# Substitutions in a nanobody against a DUF35 protein

The target was a DUF35 domain-containing protein from Alphaproteobacteria. Its binding site spanned strands and loops, combining acidic side chains with cysteines and small nonpolar residues.

Target sequence: MTASPDRPGPPPTGPDQQFQAHVADGRLWLQTCQDCGSAIFMPRILCPHCHSLSLQWAPASGLGTVYTRSVLHRRPKPGDDRPTEHAIILVDLDEGPRIMSRLPDTPAADIRIGMRVRARIAGEDGARVVLFDPEESKT

Starting binder, a 117-residue nanobody: QLQLVESGGGLVQAGGSLRLSCTASGSAQAMGWFRQGPGKEREFVAYILVESGTTYYADSVKGRFTISRDNAKNTLYLQMNSLKSEDTAVYYCAARLRYGFYRTSVWGKGTRVTVSS

The predicted pose of the binder on its target:
């Protein structure tokens, strides 16, 4: 009896899995296109700006600026004391990408367009997400 | 408005070094270098985020080129070491005035670097 020659090896790690592996150290990471210099937040195989396959992960500054906010409302539920308002923000990262996120520990009324923010990695392994906090004034 | 004044290009032998400078007349949020070699498209070389000092390099120059900035002089530098013939290009200073939709850039006129073998 011969062993099957067609056993597939493990699949290559995809860009989403690569992102999760990088941000496990608690820092924001971005792909940088080696041809056009664009920073890319949504993990890709191919640069969305110049179509290069030459993307490299690098740690990011984590800094950005609130571009817009939208306040969403949910119906109150019995026994649920969570606020019925929360803000969805768009953040312009200093490296260039605009990303949708939240400032979960900042009341919606305190979120301002132009506000400086710093990225925070939250969640569990394999499902980490990028959230933001207000950036402290310079020291 | 924002103006970029470049200097430092020239002729250099392979293995040599050269330092490019770019002085900005005002504030920018990011500054960087691009180059265009003969018969090639313009390509990224390096950039720096002004506030954090975070730097990014193309793989082709990593370990040989160093981008830096003198905040007091508002001047961007590119130190180019171990130069190769494939580094021959017109080098452009660029500044990004805002982040977001990827490009709001001001460009210098470029400076030619020729690396002879």
């Amino acid at each position: 009896m011969t062993a099957s020659p067609d056993r597939p090896g493990p699949p290559p790690t995809g860009p989403d899995q690569q992102f999760q592996a990088h941000v496990a150290d608690g820092r924001l990471w971005l792909q940088t296109c080696q041809d056009c210099g664009s920073a890319i937040f949504m993990p890709r195989i191919l640069c969305p700006h110049c179509h290069s396959l030459s993307l490299q992960w690098a740690p990011a500054s984590g800094l950005g600026t609130v571009y817009t906010r939208s306040v969403l409302h949910r119906r109150p539920k019995p026994g649920d004391d969570r606020p019925t308002e929360h803000a969805i923000i768009l953040v312009d990262l200093d490296e260039g990408p605009r990303i949708m996120s939240r400032l979960p520990d900042t009341p919606a009324a305190d979120i301002r367009i132009g506000m400086r923010v710093r990225a925070r990695i939250a969640g569990e392994d394999g499902a980490r997400v990028v959230l933001f906090d207000p950036e402290e004034s310079k020291t | 408005q924002l103006q970029l004044v470049e200097s430092g290009g020239g002729l250099v032998q392979a293995g040599g070094s050269l330092r490019l400078s770019c002085t900005a007349s005002g504030s920018a949020q990011a500054m960087g270098w691009f180059r265009q070699g003969p018969g090639k498209e313009r390509e990224f070389v390096a950039y720096i985020l002004v506030e954090s000092g975070t730097t990014y390099y193309a793989d082709s120059v990593k370990g040989r080129f160093t981008i830096s900035r003198d905040n007091a002089k508002n001047t961007l530098y590119l130190q180019m070491n171990s130069l190769k013939s494939e580094d021959t290009a017109v080098y452009y200073c660029a500044a990004r005035l805002r982040y977001g939709f990827y490009r709001t850039s001001v460009w210098g006129k470029g400076t030619r670097v020729t690396v002879s073998s």

All structures and binding outcomes here were computed, not measured. Numbering is sequential along each chain and follows no antibody scheme.

In the starting model, binder Leu49 lay against target Asp94 and Glu95, while binder Tyr56 hydrogen-bonded to that glutamate. Binder Phe44 rested on target Gln34, Cys36 and Gly37 and formed a backbone hydrogen bond with target Asp35.

## Round 1: Y99H

Binder Tyr99 had only grazed target Asp92. With Y99H, predicted binding improved relative to the start. His99 made no lasting target contact, so the contacts did not explain the gain. The substitution was kept.

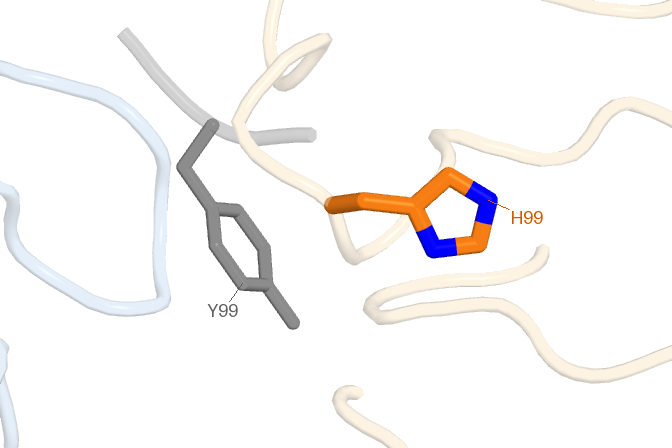
Y99H with the old binder overlaid on the new pose, old side chain gray and new orange; target residues, blue in close-ups, were too distant to draw. The close-ups each come from a single predicted structure, whose polar contacts are dashed; the description keeps to bonds found in a majority of the models.

## Round 2: Y56R

Binder Tyr56 had rested against target Ala58 and Glu95, hydrogen-bonding to the latter. Modelled binding after Y56R fell far below the best design so far, and the substitution was dropped. The binder could not be placed reliably. Although arginine complements glutamate in charge, this spot probably needed the tyrosine's flat ring or its hydroxyl.

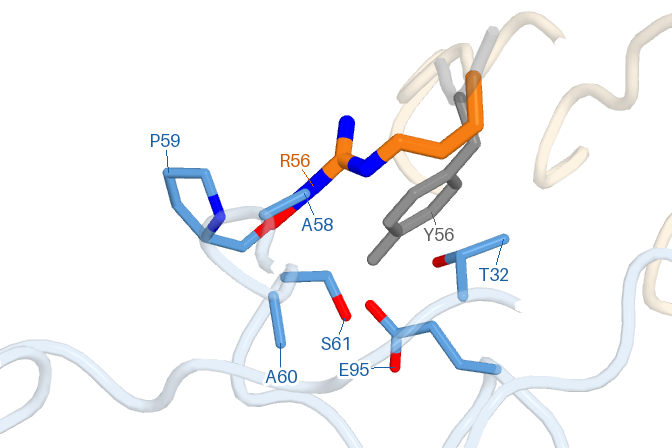
Y56R beside target Ala58, Pro59, Ser61 and Glu95.

## Round 3: L49D/R96W

Binder Leu49 had lain against target Asp94 and Glu95, and binder Arg96 had hydrogen-bonded to the backbone of that aspartate. Swapped into the best design so far, L49D/R96W severely impaired predicted binding and was discarded. No dependable pose emerged. Asp49 may have been repelled by the acidic loop, or Trp96 may have lost the backbone bond, but their effects were not separable.

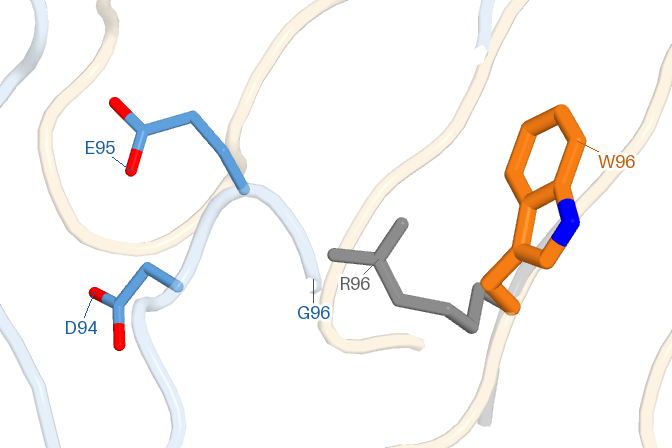
R96W overlaid on the earlier pose, with target Asp94, Glu95 and Gly96.

## Round 4: E51Y

Binder Glu51 had formed a salt bridge with target Arg116 while sitting near the like charge of target Asp94. In the model, E51Y looked like a better binder than the best design so far, and it was kept. Tyr51 settled against target Leu63 and Arg116, and binder Tyr102 gained contact with target His49. Relief of repulsion and added packing plausibly outweighed the lost salt bridge.

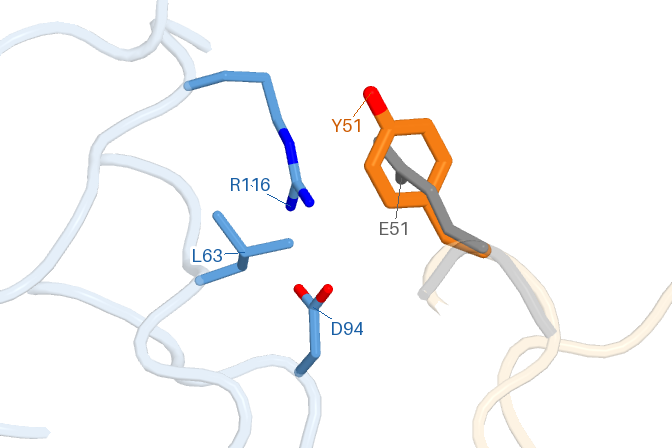
E51Y with target Leu63, Asp94 and Arg116.

## Round 5: L49F

Binder Leu49 had remained against target Asp94 and Glu95. According to the prediction, L49F made the binder much worse at holding the target, so leucine stayed. The variant's placement was uncertain. Since phenylalanine is also hydrophobic, its larger, rigid shape was the likely problem.

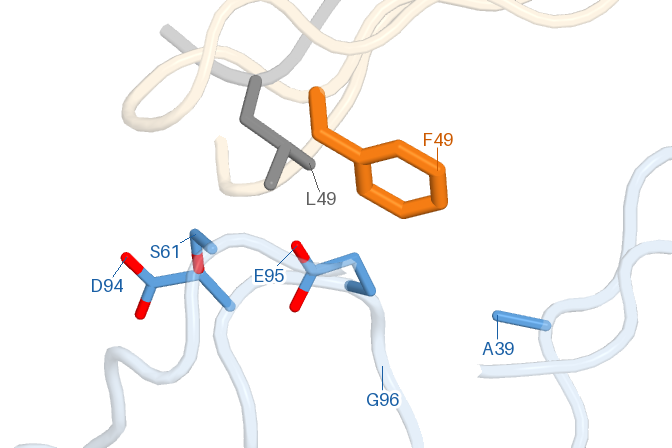
L49F among target Ala39, Ser61, Asp94 and Glu95.

## Round 6: Y56I/R96N/G100E

Binder Tyr56 had contacted target Ala58 and Glu95, and binder Arg96 had bonded to the backbone of target Asp94 and Glu95. Binder Gly100 had brushed target Asp92, Gly96 and Arg98. The predicted grip of Y56I/R96N/G100E loosened sharply, and none of the substitutions was kept. Without a trustworthy pose, both lost hydrogen bonds and a new negative charge near target Asp92 remained possible causes.

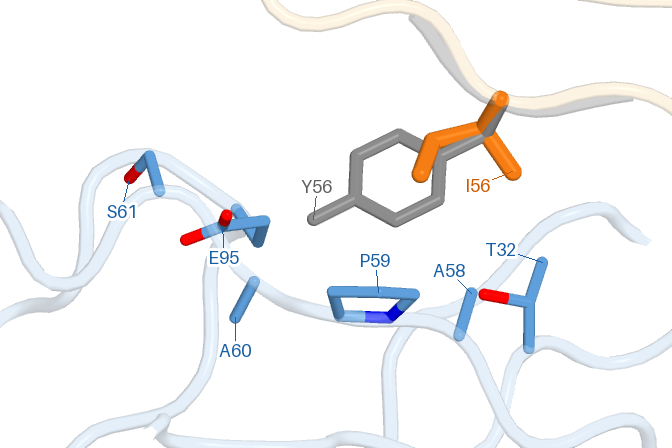
Y56I overlaid on the earlier pose, near target Ala58, Pro59 and Glu95.

## Round 7: H99G/S105G

Binder His99 had by now settled against target Asp92 and Asp94, whereas binder Ser105 had no persistent target contact. With H99G/S105G, computed binding improved greatly over the best design so far, and both were carried forward.

Gly99 only skimmed target Glu95 and Gly96, and Gly105 had no stable partner. Elsewhere, binder Gln29 met target Asp94, binder Tyr56 hydrogen-bonded to the backbone of target Pro59, and binder Tyr102 reached target Cys36. Binder Phe34, Phe44 and Tyr51 lost their packing against target Cys36, Asp35 and Arg116, respectively. Glycine's small size and backbone freedom may have let the binder reseat, though neither substitution could be credited alone.

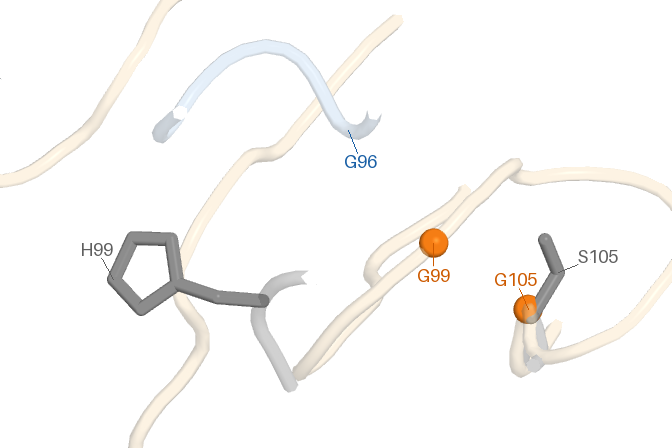
H99G/S105G with the old binder overlaid on the new pose, beside target Gly96.

## Round 8: S52G

Binder Ser52 had lightly touched target Ser61 and Leu63. Per the model, binding after S52G moved downward from the best design so far, and serine was retained. Gly52 made no lasting contact. Binder Phe44 regained packing against target Asp35, but binder Tyr56 lost its bond to target Pro59 and binder Tyr102 left target Cys36. The serine may have steadied its loop and so helped position other contacts.

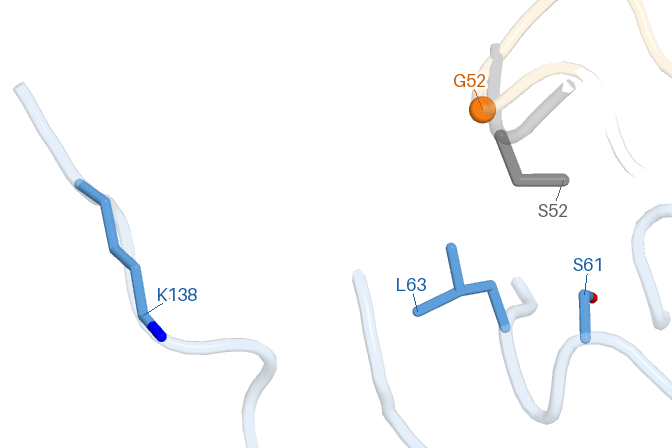
S52G with target Ser61, Leu63 and Lys138.

## Round 9: Y47N/L49Y/Y51W

Binder Tyr47 had grazed target Gly37, Ala39 and Glu95. Binder Leu49 had sat against target Asp94 and Glu95, and binder Tyr51 against target Leu63 and Lys138. Introduced together, Y47N/L49Y/Y51W heavily impaired modelled binding and was dropped. The pose was unresolved. Crowding at position 49 would fit the L49F result, although the other substitutions could have contributed.

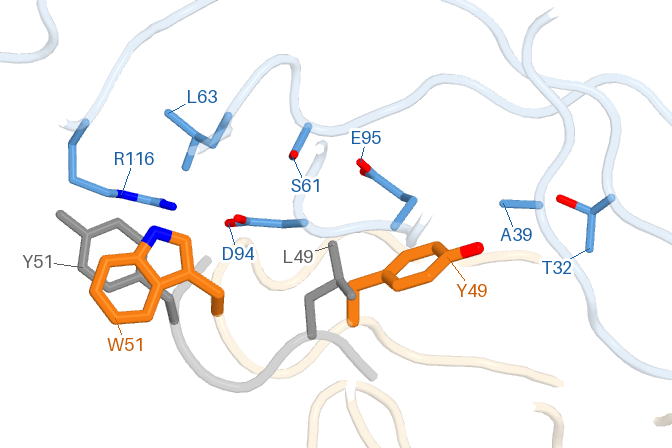
L49Y/Y51W with target Leu63, Asp94, Glu95 and Arg116.

## Round 10: L49Y

Binder Leu49, which lay against target Asp94 and Glu95, was now changed alone. The L49Y variant looked like a far worse binder in the prediction than the best design so far and was set aside. It had no reliable placement. This substitution was therefore enough to produce a loss like that in round 9, probably because the ring did not fit.

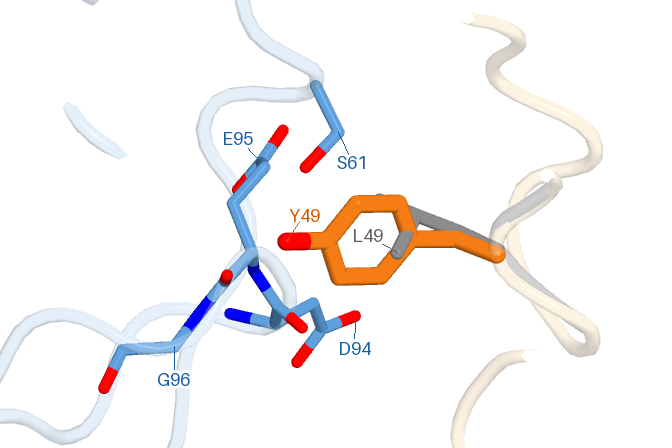
L49Y overlaid on the earlier pose, with target Ser61, Asp94, Glu95 and Gly96.

## Round 11: L49F

L49F recurred in the design carrying Gly99 and Gly105, where binder Leu49 still met target Asp94 and Glu95. It was predicted to make the binder far worse at holding the target and was not kept. Again the pose was uncertain. The glycines had apparently made no room for a ring here.

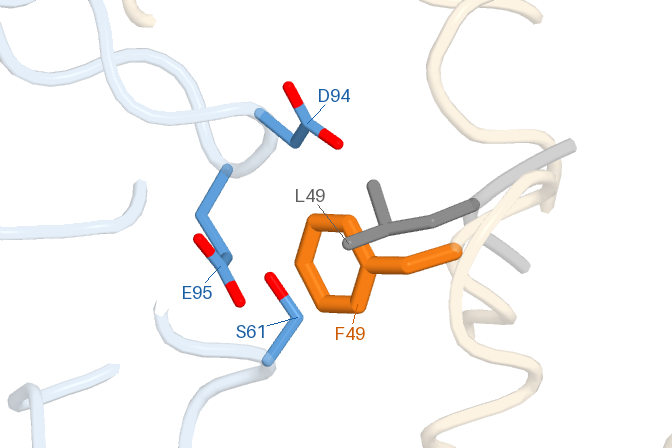
L49F beside target Ser61, Asp94 and Glu95.

## Round 12: Y51D

Binder Tyr51 had leaned on target Leu63 and Lys138. The modelled grip of Y51D loosened greatly, and the substitution was discarded. No contacts could be assigned with confidence. Aspartate returned a negative charge to the vicinity of target Asp94, and it may have been too short for the compensating salt bridge that glutamate had made.

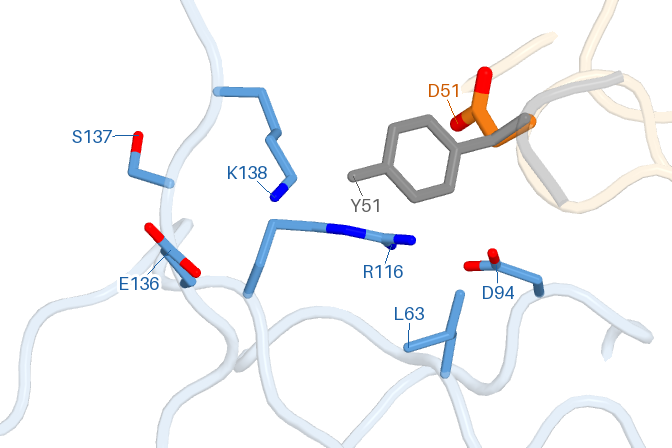
Y51D with target Leu63, Asp94, Arg116 and Lys138.

## Round 13: Q29D/Y51S/G100R

Binder Gln29 had rested on target Asp94 and binder Tyr51 on target Leu63 and Lys138, while binder Gly100 had no regular partner. With Q29D/Y51S/G100R, predicted binding weakened steeply relative to the best design so far, which stayed in place. No credible pose was obtained. Repulsion at position 29, lost packing at 51 and lost flexibility at 100 were all candidate causes.

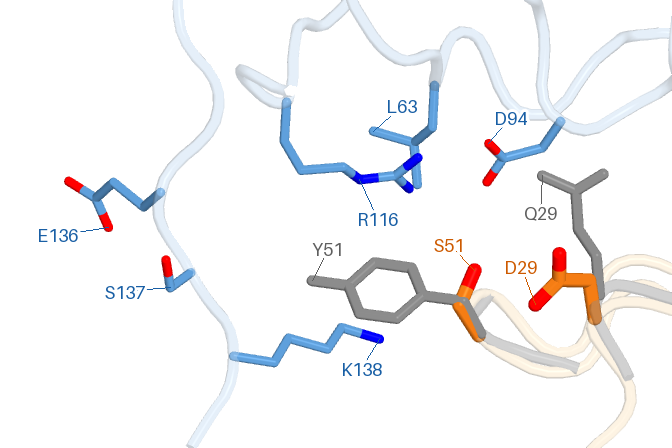
Q29D/Y51S overlaid on the earlier pose, with target Leu63, Asp94, Arg116 and Lys138.

## Round 14: Q29D/Y51S/Y102F

The same substitutions at binder Gln29 and Tyr51 came with one at binder Tyr102, which had contacted target Cys36. Per the model, binding after Q29D/Y51S/Y102F moved neither up nor down appreciably, and the variant was not adopted.

Asp29 had no stable contact, Ser51 hydrogen-bonded to target Asp94, and Phe102 brushed target Cys36 and Gly37. Binder Phe44 traded packing against target Cys36 for Asp35, binder Phe34 took up that cysteine, and binder Thr54 met target Ser61. These gains may have offset the losses. The comparison pointed to G100R as the liability in round 13, although a rescue by Y102F was not excluded.

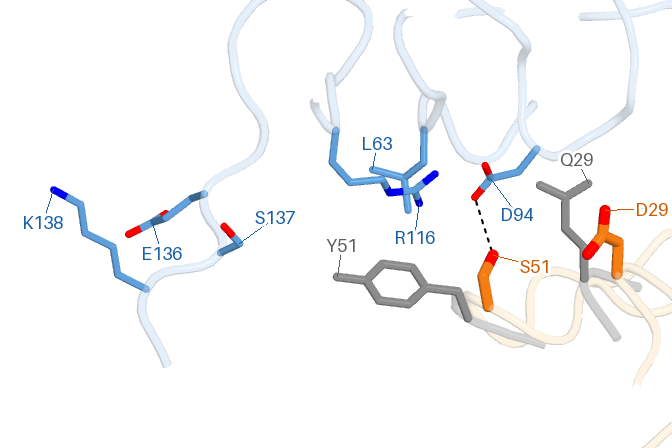
Q29D/Y51S with target Leu63, Asp94, Arg116 and Lys138.

## Round 15: Q29Y/R96Y/Y102L

Binder Gln29 had touched target Asp94, binder Arg96 had bonded to the backbone of target Asp94 and Glu95, and binder Tyr102 had met target Cys36. Placed in the best design so far, Q29Y/R96Y/Y102L strongly impaired computed binding and was dropped. The binder's position was unclear. Losing the arginine's bonds was a plausible cause, as in rounds 3 and 6, but it was not isolated.

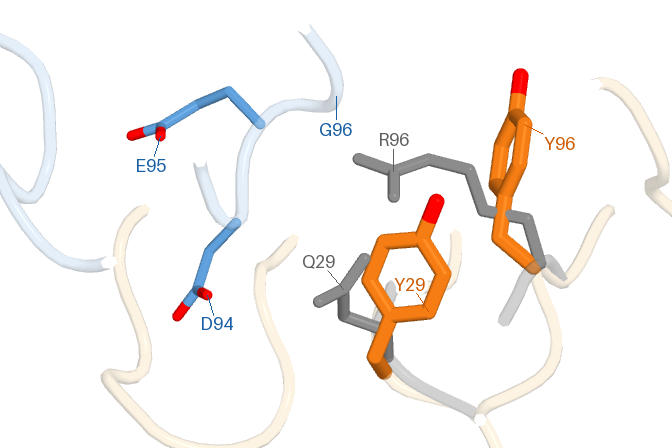
Q29Y/R96Y overlaid on the earlier pose, with target Asp94, Glu95 and Gly96.

## Round 16: Y51S/F101L/Y102F

Binder Tyr51 had lain against target Leu63 and Lys138 and binder Tyr102 against target Cys36, while binder Phe101 had no consistent contact. In the model, Y51S/F101L/Y102F looked like a better binder than the best design so far, and all three were kept.

Ser51 hydrogen-bonded to target Asp94, Leu101 nestled against target His49, and Phe102 skimmed target Cys36 and Gly37. Binder Phe34 replaced binder Phe44 on that cysteine, and binder Arg96 and Arg98 gained packing against target Glu95 and Thr65, respectively. The advantage over round 14 could have come from adding Leu101, retaining Gln29, or both.

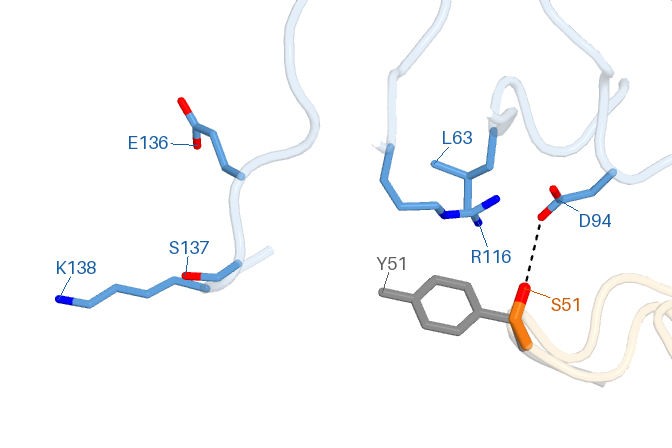
Y51S with target Leu63, Asp94, Arg116 and Lys138.

## Round 17: Q29T/Y47E/R96V

Binder Gln29 had met target Asp94, and binder Arg96 had held the backbone of target Asp94 and Glu95. Binder Tyr47 had lightly touched target Thr32, Gly37, Ala39 and Glu95. According to the prediction, Q29T/Y47E/R96V made the binder much worse at holding the target, and it was discarded. The pose was unreliable. A valine side chain cannot donate hydrogen bonds, and Glu47 may have been repelled by target Glu95, but no single cause was established.

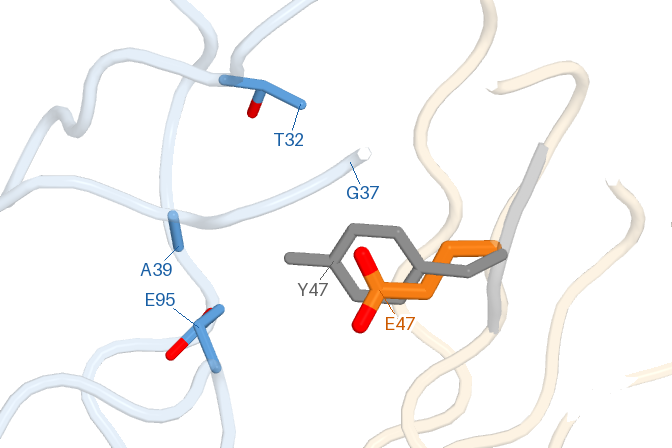
Y47E overlaid on the earlier pose, with target Thr32, Gly37, Ala39 and Glu95.

## Round 18: V50W

Binder Val50 had made no sustained target contact. The predicted grip of V50W neither tightened nor loosened noticeably, and valine stayed. Trp50 also lacked a partner, which probably explained why its bulk was tolerated. Binder Ser51 lost its hydrogen bond to target Asp94, suggesting that this bond was dispensable.

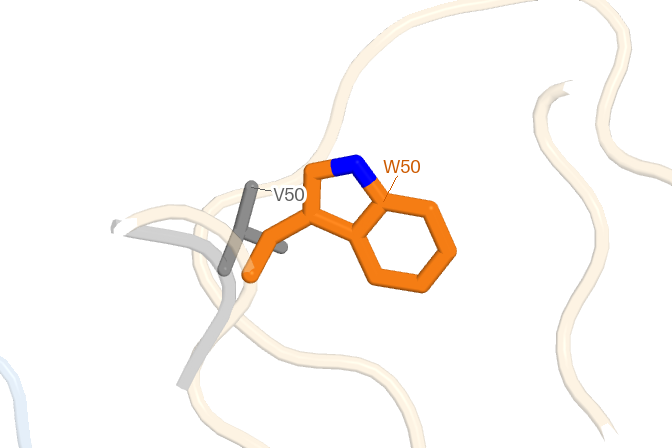
V50W, with no target residue near enough to draw.

## The best design: E51S/Y99G/F101L/Y102F/S105G

The round 16 variant was the best overall, with a confidently modelled interface and far better predicted binding than the start.

Final sequence: QLQLVESGGGLVQAGGSLRLSCTASGSAQAMGWFRQGPGKEREFVAYILVSSGTTYYADSVKGRFTISRDNAKNTLYLQMNSLKSEDTAVYYCAARLRGGLFRTGVWGKGTRVTVSS

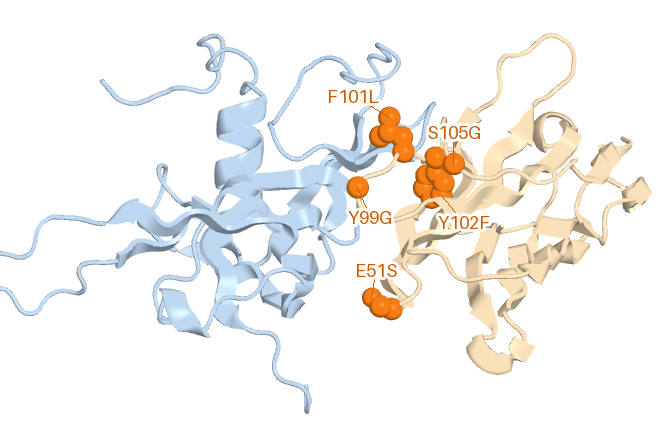
The whole final complex, target pale blue and binder pale orange, with side chains that differ from the start as orange spheres.

## What this target wants from a binder

The predictions favored a close fit around the target's Asp94–Glu95 loop. Binder position 49 preferred leucine to aromatic rings, and position 56 preferred tyrosine, with its packing and hydrogen bond, to arginine. Binder Arg96 bonded to the loop's backbone, and every variant lacking it fared far worse, although each carried other substitutions. Binder Phe44 and Asp59 engaged the region around target Gln34 but were never varied.

At binder position 51, neutral tyrosine or serine appeared preferable to an acid, and position 52 favored serine over glycine. Glycines at binder positions 99 and 105 were favored as a pair, as were Ser51, Leu101 and Phe102 as a group. In that setting, binder Leu101 covered target His49 and binder Arg98 formed a salt bridge with target Asp92.

The predictions argued against rings at binder position 49 and acids at 51 and, less directly, against replacing binder Arg96 or putting a charged side chain at 100. Despite the acidic site, added positive charge did not help where it was tried, and shape and well-placed hydrogen bonds seemed to matter more.